Substitutions in a minibinder against an OmpA-like domain

The target is an OmpA-like domain-containing protein from unclassified Elusimicrobiota.

Target sequence: MQKLIVLDDTHFEFDSATLTKEGAKIVIQNIQIPRETPEAKIRIAGYASASGTEEYNQKLSERRAKSVKEILIAGNIAPERLTTIGYGETRPVLFEPMPKHIDSKEARANMRVLFEIIVK

Starting binder sequence: QEIPVEEIKVGGWTIVAGDPESEHALAIIDIDEEEFKKKKKEIEAKLKKVKEKSKGKAKIYYTEGAQIPVRIPKEYWEELLKILE

This is the structural model for those sequences.
Amino acid sequence: MQKLIVLDDTHFEFDSATLTKEGAKIVIQNIQIPRETPEAKIRIAGYASASGTEEYNQKLSERRAKSVKEILIAGNIAPERLTTIGYGETRPVLFEPMPKHIDSKEARANMRVLFEIIVK
Amino acid sequence: QEIPVEEIKVGGWTIVAGDPESEHALAIIDIDEEEFKKKKKEIEAKLKKVKEKSKGKAKIYYTEGAQIPVRIPKEYWEELLKILE
Repeated sequence: MQKLIVLDDTHFEFDSATLTKEGAKIVIQNIQIPRETPEAKIRIAGYASASGTEEYNQKLSERRAKSVKEILIAGNIAPERLTTIGYGETRPVLFEPMPKHIDSKEARANMRVLFEIIVK
Repeated sequence: QEIPVEEIKVGGWTIVAGDPESEHALAIIDIDEEEFKKKKKEIEAKLKKVKEKSKGKAKIYYTEGAQIPVRIPKEYWEELLKILE
């Protein structure tokens, strides 16, 4: 399974599943990945920082993954090839010593979206 | 020819445009979230007109936010821009 970081925290509006304009451009540019791997399934994985409740972060990460999925579908990627998963705060890349610091370097690094390419 | 990935400003709206295929264009209509809430019915009326003027060939997708992806045959691209003005 190949994992590609597609978006980071700067590609979403604050506390939102809405992509920034730059985030939307990057998703459009990356439509070619699932197009060039037509037999692969793509899992769109969302992640959050440790700020907020676990339930809130789970929902936000899932909503962000769904926003990306909708653009891929609009780009003519078959919906049955696409799944979303939100990991919330459970898969950090950096430990957040002060979770209430929502603008910390650690929090920003943890907020991301990946394409996980699954070839069976 | 491909439509390059770019931002286009039309009628107070921003469109993030791109071409995932040679026959179609993808337009992501990006609207301020507060403006979207205020003008939802106006926006929906414009999108209905896009569908009608494209002879039903435009596909409109809905996200939970203020971004609306539209997939449309390239021959109707200018009509989309005119409706959004």

All structures and outcomes here come from computation, not from measurement in an assay.

What does G65Q+P69E do to the starting binder? Prediction: a large loss. The binder's loop residue Gly65 only grazes target Thr18, and its strand residue Pro69 only grazes target Ala74. The variant cannot be placed reliably on the target, so its contacts are unknown. Glycine and proline both have unusual backbone preferences, and replacing them may disturb the local shape. The starting design remains the template, the best design so far.

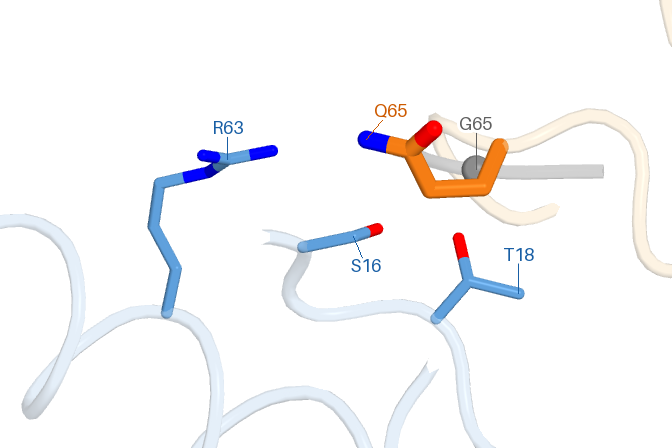
G65Q near target Ser16, Thr18 and Arg63, with the old side chain gray, the new one orange and target residues blue. These views use one predicted model apiece and draw its polar contacts as dashes; only those that persist from model to model count as bonds in the text.

How does V5Y+P20L, a pair of loop substitutions, fare? Prediction: it underperforms in silico. Binder Val5 rests against target Lys25, Ile28 and Gln29, while tyrosine keeps only the last two, perhaps because its ring fits that helix surface less well. Leu20 preserves proline's contacts with target Ile31, Arg35 and Gly75, but neighboring binder Glu21 loses its hydrogen bond to target Asn76.

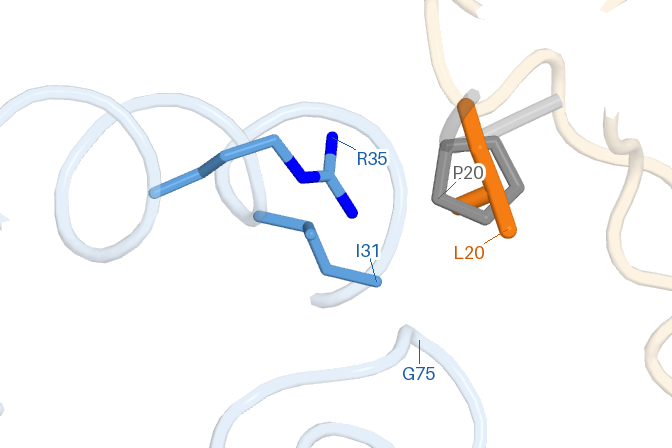
P20L with target Ile31, Arg35 and Gly75.

What happens with D30L+R71N, on two of the binder's strands? Prediction: computed binding goes up. Leu30 gives up aspartate's salt bridge to target Lys21 but lies against both Lys21 and Ala24, a plausible nonpolar match for the lysine's hydrocarbon stem and the alanine's methyl group. Binder Glu7 takes over the salt bridge, though binder Lys9 also comes near that positive charge. Asn71 trades arginine's contacts with target Ala74 and Asn76 for a hydrogen bond to the Ala74 backbone. Either substitution could be responsible, and both enter the template.

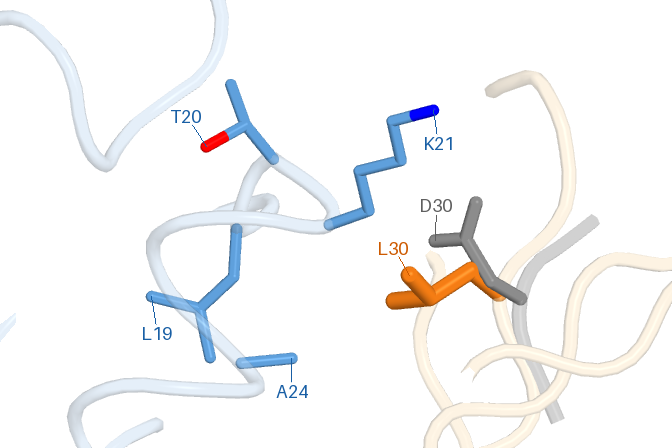
D30L with target Leu19, Thr20, Lys21 and Ala24.

What comes of turning two glutamates into aromatics with E21W+E33Y? Prediction: the pair is expected to hurt. In its loop, Trp21 reaches target Arg35, Gly75 and Asn76, more than glutamate touches in this template. In the binder's first helix, however, Glu33 hydrogen bonds to target Ser16 and Thr18, whereas tyrosine just brushes Ser16. A carboxylate suits those two hydroxyl-bearing residues, and losing it may outweigh the added surface.

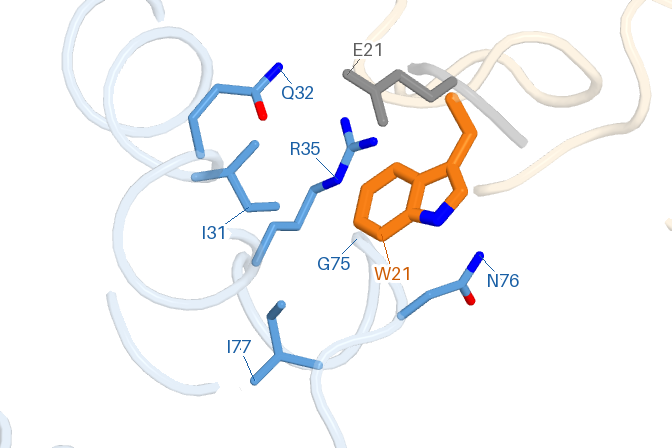
E21W with target Ile31, Gln32, Arg35, Gly75, Asn76 and Ile77.

And Y61F+E64R? Prediction: computed binding falls sharply. In the template, the binder's strand residue Tyr61 meets target Ile73 and Ala74, and its loop residue Glu64 lies against target Arg63 and Lys66. The variant shifts to another pose, and neither new residue holds a lasting contact. Repulsion between arginine and that positive patch is a likely cause, although tyrosine's missing hydroxyl cannot be ruled out.

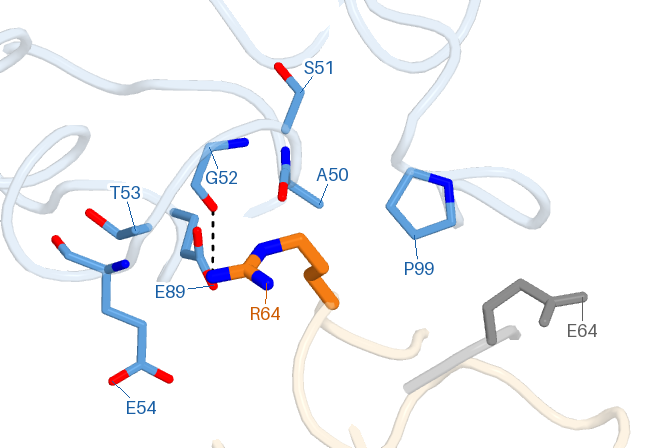
E64R, with the old binder overlaid on the new pose, near target Ala50, Ser51, Gly52, Thr53, Glu54, Glu89 and Pro99.

What is the effect of S22P+W77F? Prediction: the variant outperforms the template in silico. Neither position, one in a binder loop and the other in its second helix, touches the target consistently before or after. The new contacts appear at the binder's N-terminus: Glu2 meets target Gln29, while Ile3 meets target Ile28 and forms a backbone-to-backbone hydrogen bond with Gln29. A stiffer loop or altered internal packing might be the link, but the effect looks indirect. Both substitutions join the template.

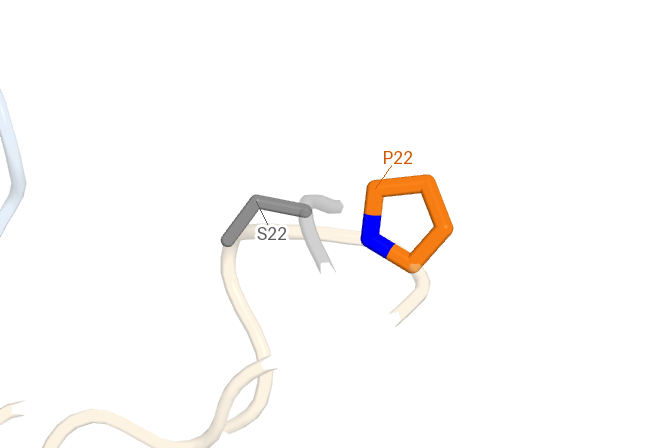
S22P, with the old binder overlaid on the new pose and no target residue close enough to draw.

How does I3L+E21K compare? Prediction: a loss. Binder Ile3 nestles against target Ile28, Gln29 and Gln32, while leucine, with the same atoms branched differently, keeps neither these contacts nor the backbone hydrogen bond. Lys21 stays beside target Asn76 without the hydrogen bond that glutamate makes in this template. Both loop positions give something up, so the cost cannot be assigned to one.

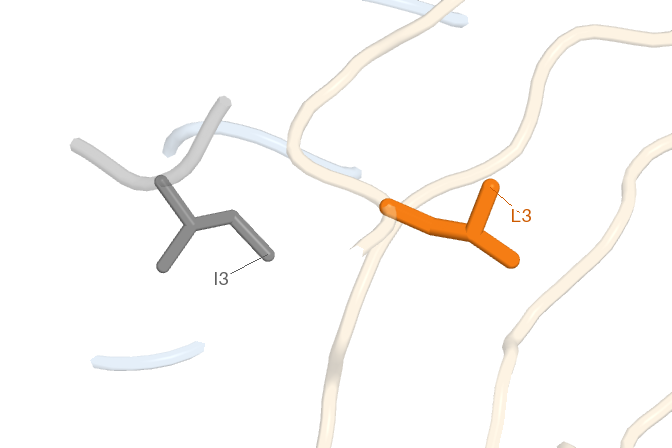
I3L, with the old binder overlaid on the new pose and no target residue near enough to show.

What about the shorter side chains of E21S+E64D? Prediction: computed binding goes down. Ser21 no longer reaches target Asn76. Binder Glu64 now has a salt bridge and a backbone hydrogen bond with target Arg63, and it lies along both Arg63 and Lys66. Aspartate retains only the salt bridge, which suggests that reach matters here as well as charge.

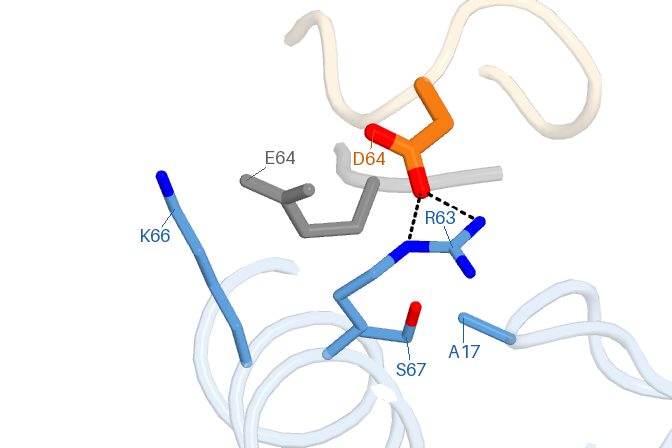
E64D with target Ala17, Arg63, Lys66 and Ser67.

What do the added negative charges of P4E+K48E bring? Prediction: the variant underperforms. Neither the binder's loop position 4 nor its helix position 48 engages the target, with old or new residues. Yet binder Glu2 and Ile3 lose, respectively, their contact and backbone hydrogen bond with target Gln29, and binder Glu7 loses packing against target Lys25. Pro4 may help hold this N-terminal stretch in shape, though the evidence is indirect.

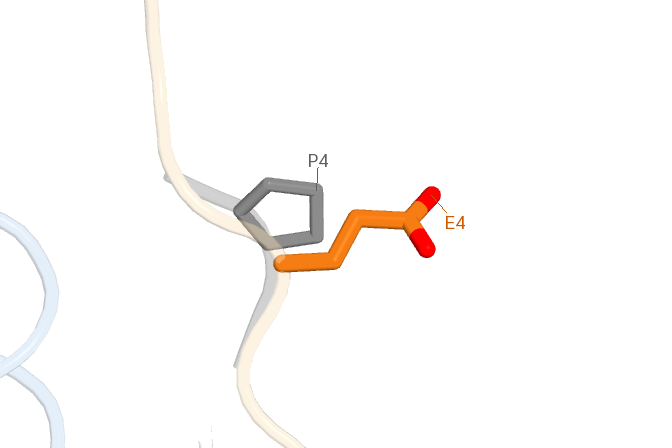
P4E, with no target residue close enough to draw.

Where does P20I+E21S leave the design? Prediction: essentially unchanged. Binder Pro20 touches target Ile31 and has a backbone hydrogen bond with Gln32; isoleucine instead touches target Gly75 and makes a backbone hydrogen bond with Arg35. Ser21 again lets go of target Asn76, but binder Asn71 picks up a hydrogen bond to it, which may compensate. Glu21 thus seems dispensable in this setting. The template stays as it is.

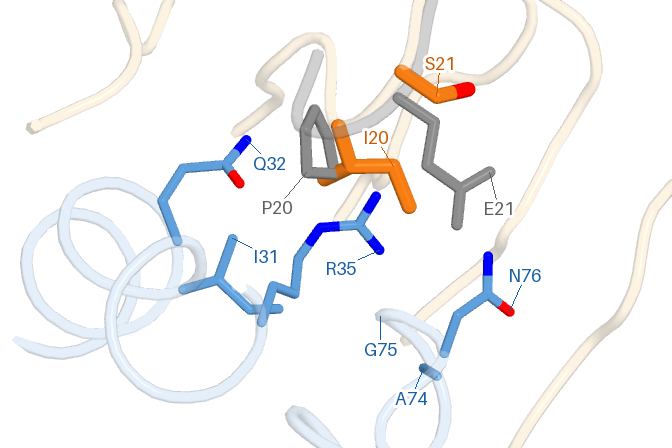
P20I and E21S with target Ile31, Gln32, Arg35, Ala74, Gly75 and Asn76.

How do the loop substitutions I3Y+Y62R turn out? Prediction: they are expected to hurt. Tyr3 keeps isoleucine's contact with target Ile28 but loses Gln29, Gln32 and the backbone hydrogen bond. Arg62, like the tyrosine before it, only skims target Glu70, so the opposite charges yield no salt bridge. The poorer fit at position 3 is the more visible explanation.

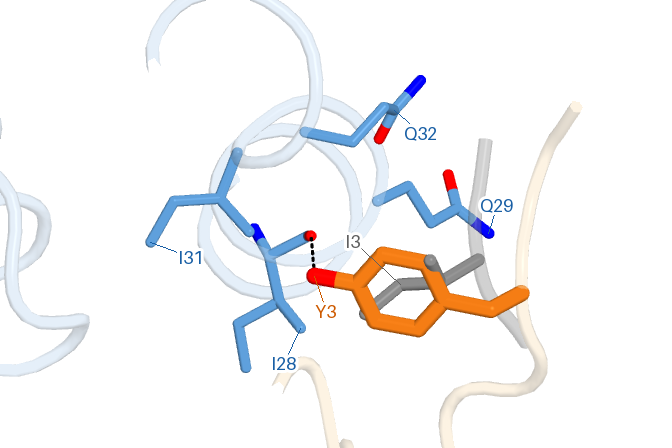
I3Y with target Ile28, Gln29, Ile31 and Gln32.

What follows from I3V+E64N? Prediction: another variant that trails the template in silico. Valine is branched like isoleucine but one carbon smaller, and of the binder's contacts at position 3 it keeps only target Gln32. Neutral Asn64 lets go of target Arg63 and Lys66, as might be expected without a charge to attract them. Binder Glu33 also loses its hydrogen bond to target Ser16.

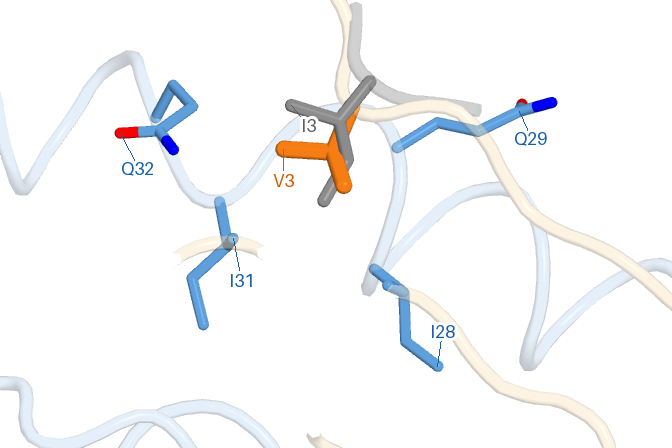
I3V with target Ile28, Gln29, Ile31 and Gln32.

And I3Y+E64K, at the same two positions? Prediction: computed binding declines. This time Tyr3 touches only target Gln32. Lys64 forms no stable contact, consistent with a positive side chain being unwelcome beside target Arg63 and Lys66. Nearby, binder Ala66 and Gln67 lose hydrogen bonds to target Thr18 and Ala17, although Gln67 gains one to the backbone of target Ser67.

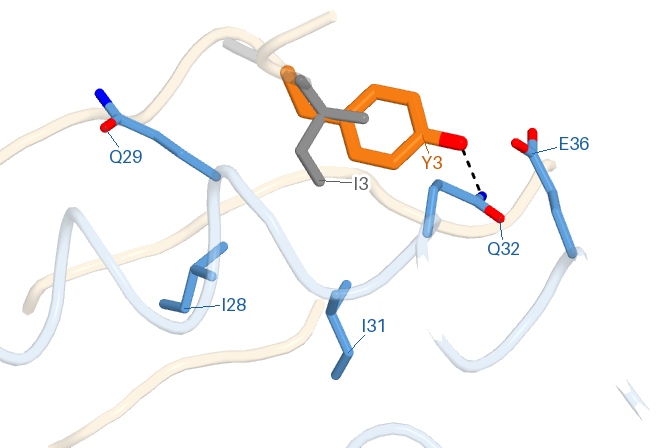
I3Y with target Ile28, Gln29, Ile31, Gln32 and Glu36.

What does E2L+L26I do? Prediction: it underperforms. At the binder's N-terminus, Leu2 keeps glutamate's contact with target Gln29 and adds Asn30, though both are polar partners for a nonpolar side chain. On the strand, binder Leu26 covers target Ala74 and Gly75, while isoleucine reaches only Ala74. Leucine's more distant branch may fit the end of this target helix better, but such small contact changes do not settle the cause.

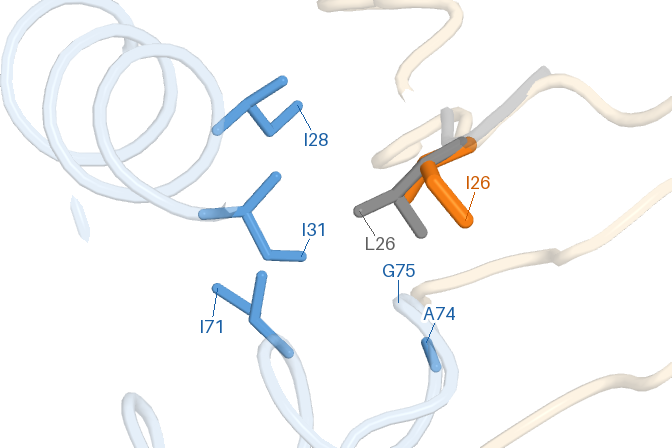
L26I with target Ile28, Ile31, Ile71, Ala74 and Gly75.

How does L26I+N71M fare? Prediction: a steep loss. Ile26 again misses target Gly75, here touching Ile28 and Ala74. Met71 rests on target Gly75 but cannot reproduce asparagine's hydrogen bond to the Ala74 backbone. Binder Glu64 also loses its backbone hydrogen bond to target Arg63 and approaches the like-charged Glu70. Since L26I costs less when paired with E2L, suspicion falls on N71M, though the comparison does not isolate it.

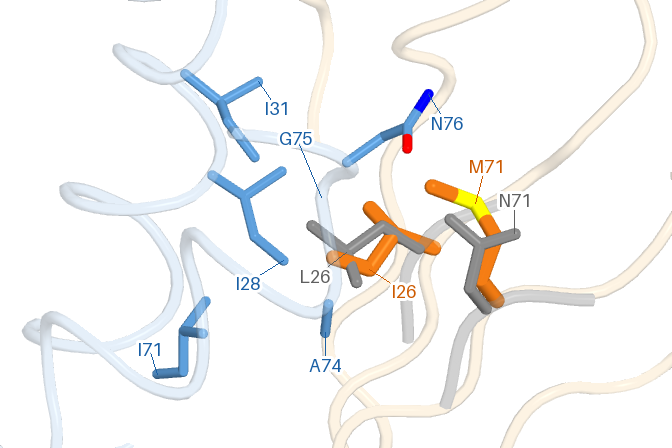
L26I and N71M with target Ile28, Ile31, Ile71, Ala74, Gly75 and Asn76.

What is the result of I3M+Q67L? Prediction: computed binding drops. Met3 preserves much of isoleucine's role, including the backbone hydrogen bond with target Gln29, but misses Ile28. The binder's strand residue Gln67 hydrogen bonds to target Ser67 and to the backbone of Ala17 and Leu19. Leucine merely leans on Leu19, and giving up that polar network is probably costly.

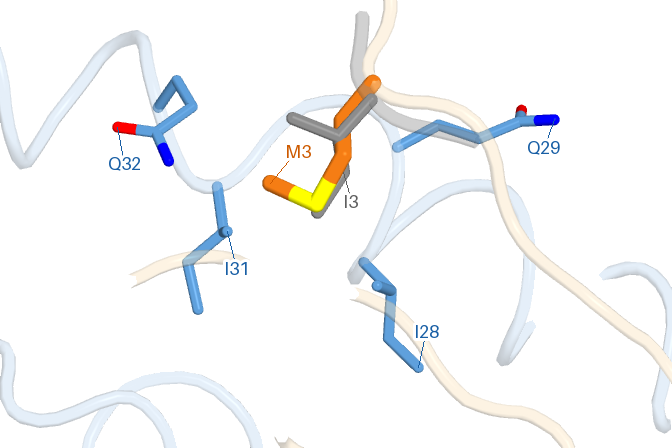
I3M with target Ile28, Gln29, Ile31 and Gln32.

The best design overall carries D30L+R71N and S22P+W77F. It far outperforms the starting binder in silico, and its interface is predicted with confidence.

Final binder sequence: QEIPVEEIKVGGWTIVAGDPEPEHALAIILIDEEEFKKKKKEIEAKLKKVKEKSKGKAKIYYTEGAQIPVNIPKEYFEELLKILE

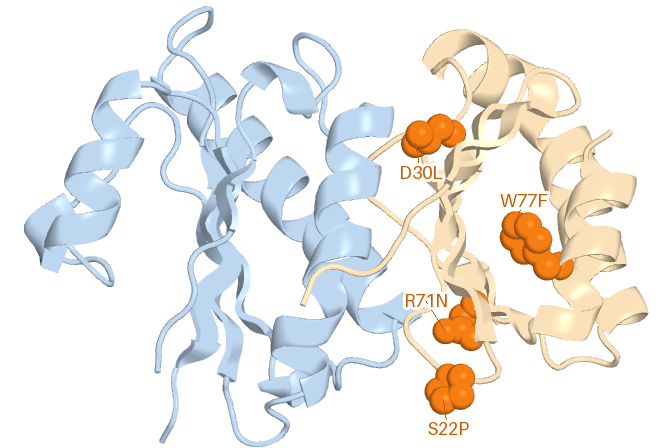
The whole final complex, with the target pale blue, the binder pale orange and the side chains that differ from the start as orange spheres.

Because substitutions come in pairs, preferences at single positions are inferences. The predictions favor aliphatic side chains along the target's helical surface. Binder Ile3, Val5, Val16, Ile28 and Leu30 cover the stretch from target Lys21 to Gln32, while binder Leu26, Tyr61 and Pro69 cover target Ile71, Ile73, Ala74 and Gly75. Shape appears to matter: every variant replacing Ile3, Val5 or Leu26 is a predicted loss, even with a close chemical relative.

Around that surface, the predictions favor matched polar groups. Binder Glu7 pairs with target Lys21 and Lys25, and Glu64 offers both negative charge and reach at target Arg63 and Lys66. Binder Glu33 and Gln67 hydrogen bond to the target loop from Ser16 to Leu19, and Asn71 to the backbone of target Ala74. Binder positions 20 and 21 show some tolerance. The predictions argue against a positive, neutral or shorter residue at binder position 64 and against trading the hydrogen bonds at 33, 67 and 71 for bulk or hydrophobicity. They also favor keeping binder Pro4, Pro22, Gly65, Pro69 and Phe77, which touch the target little or not at all but may shape the parts that do.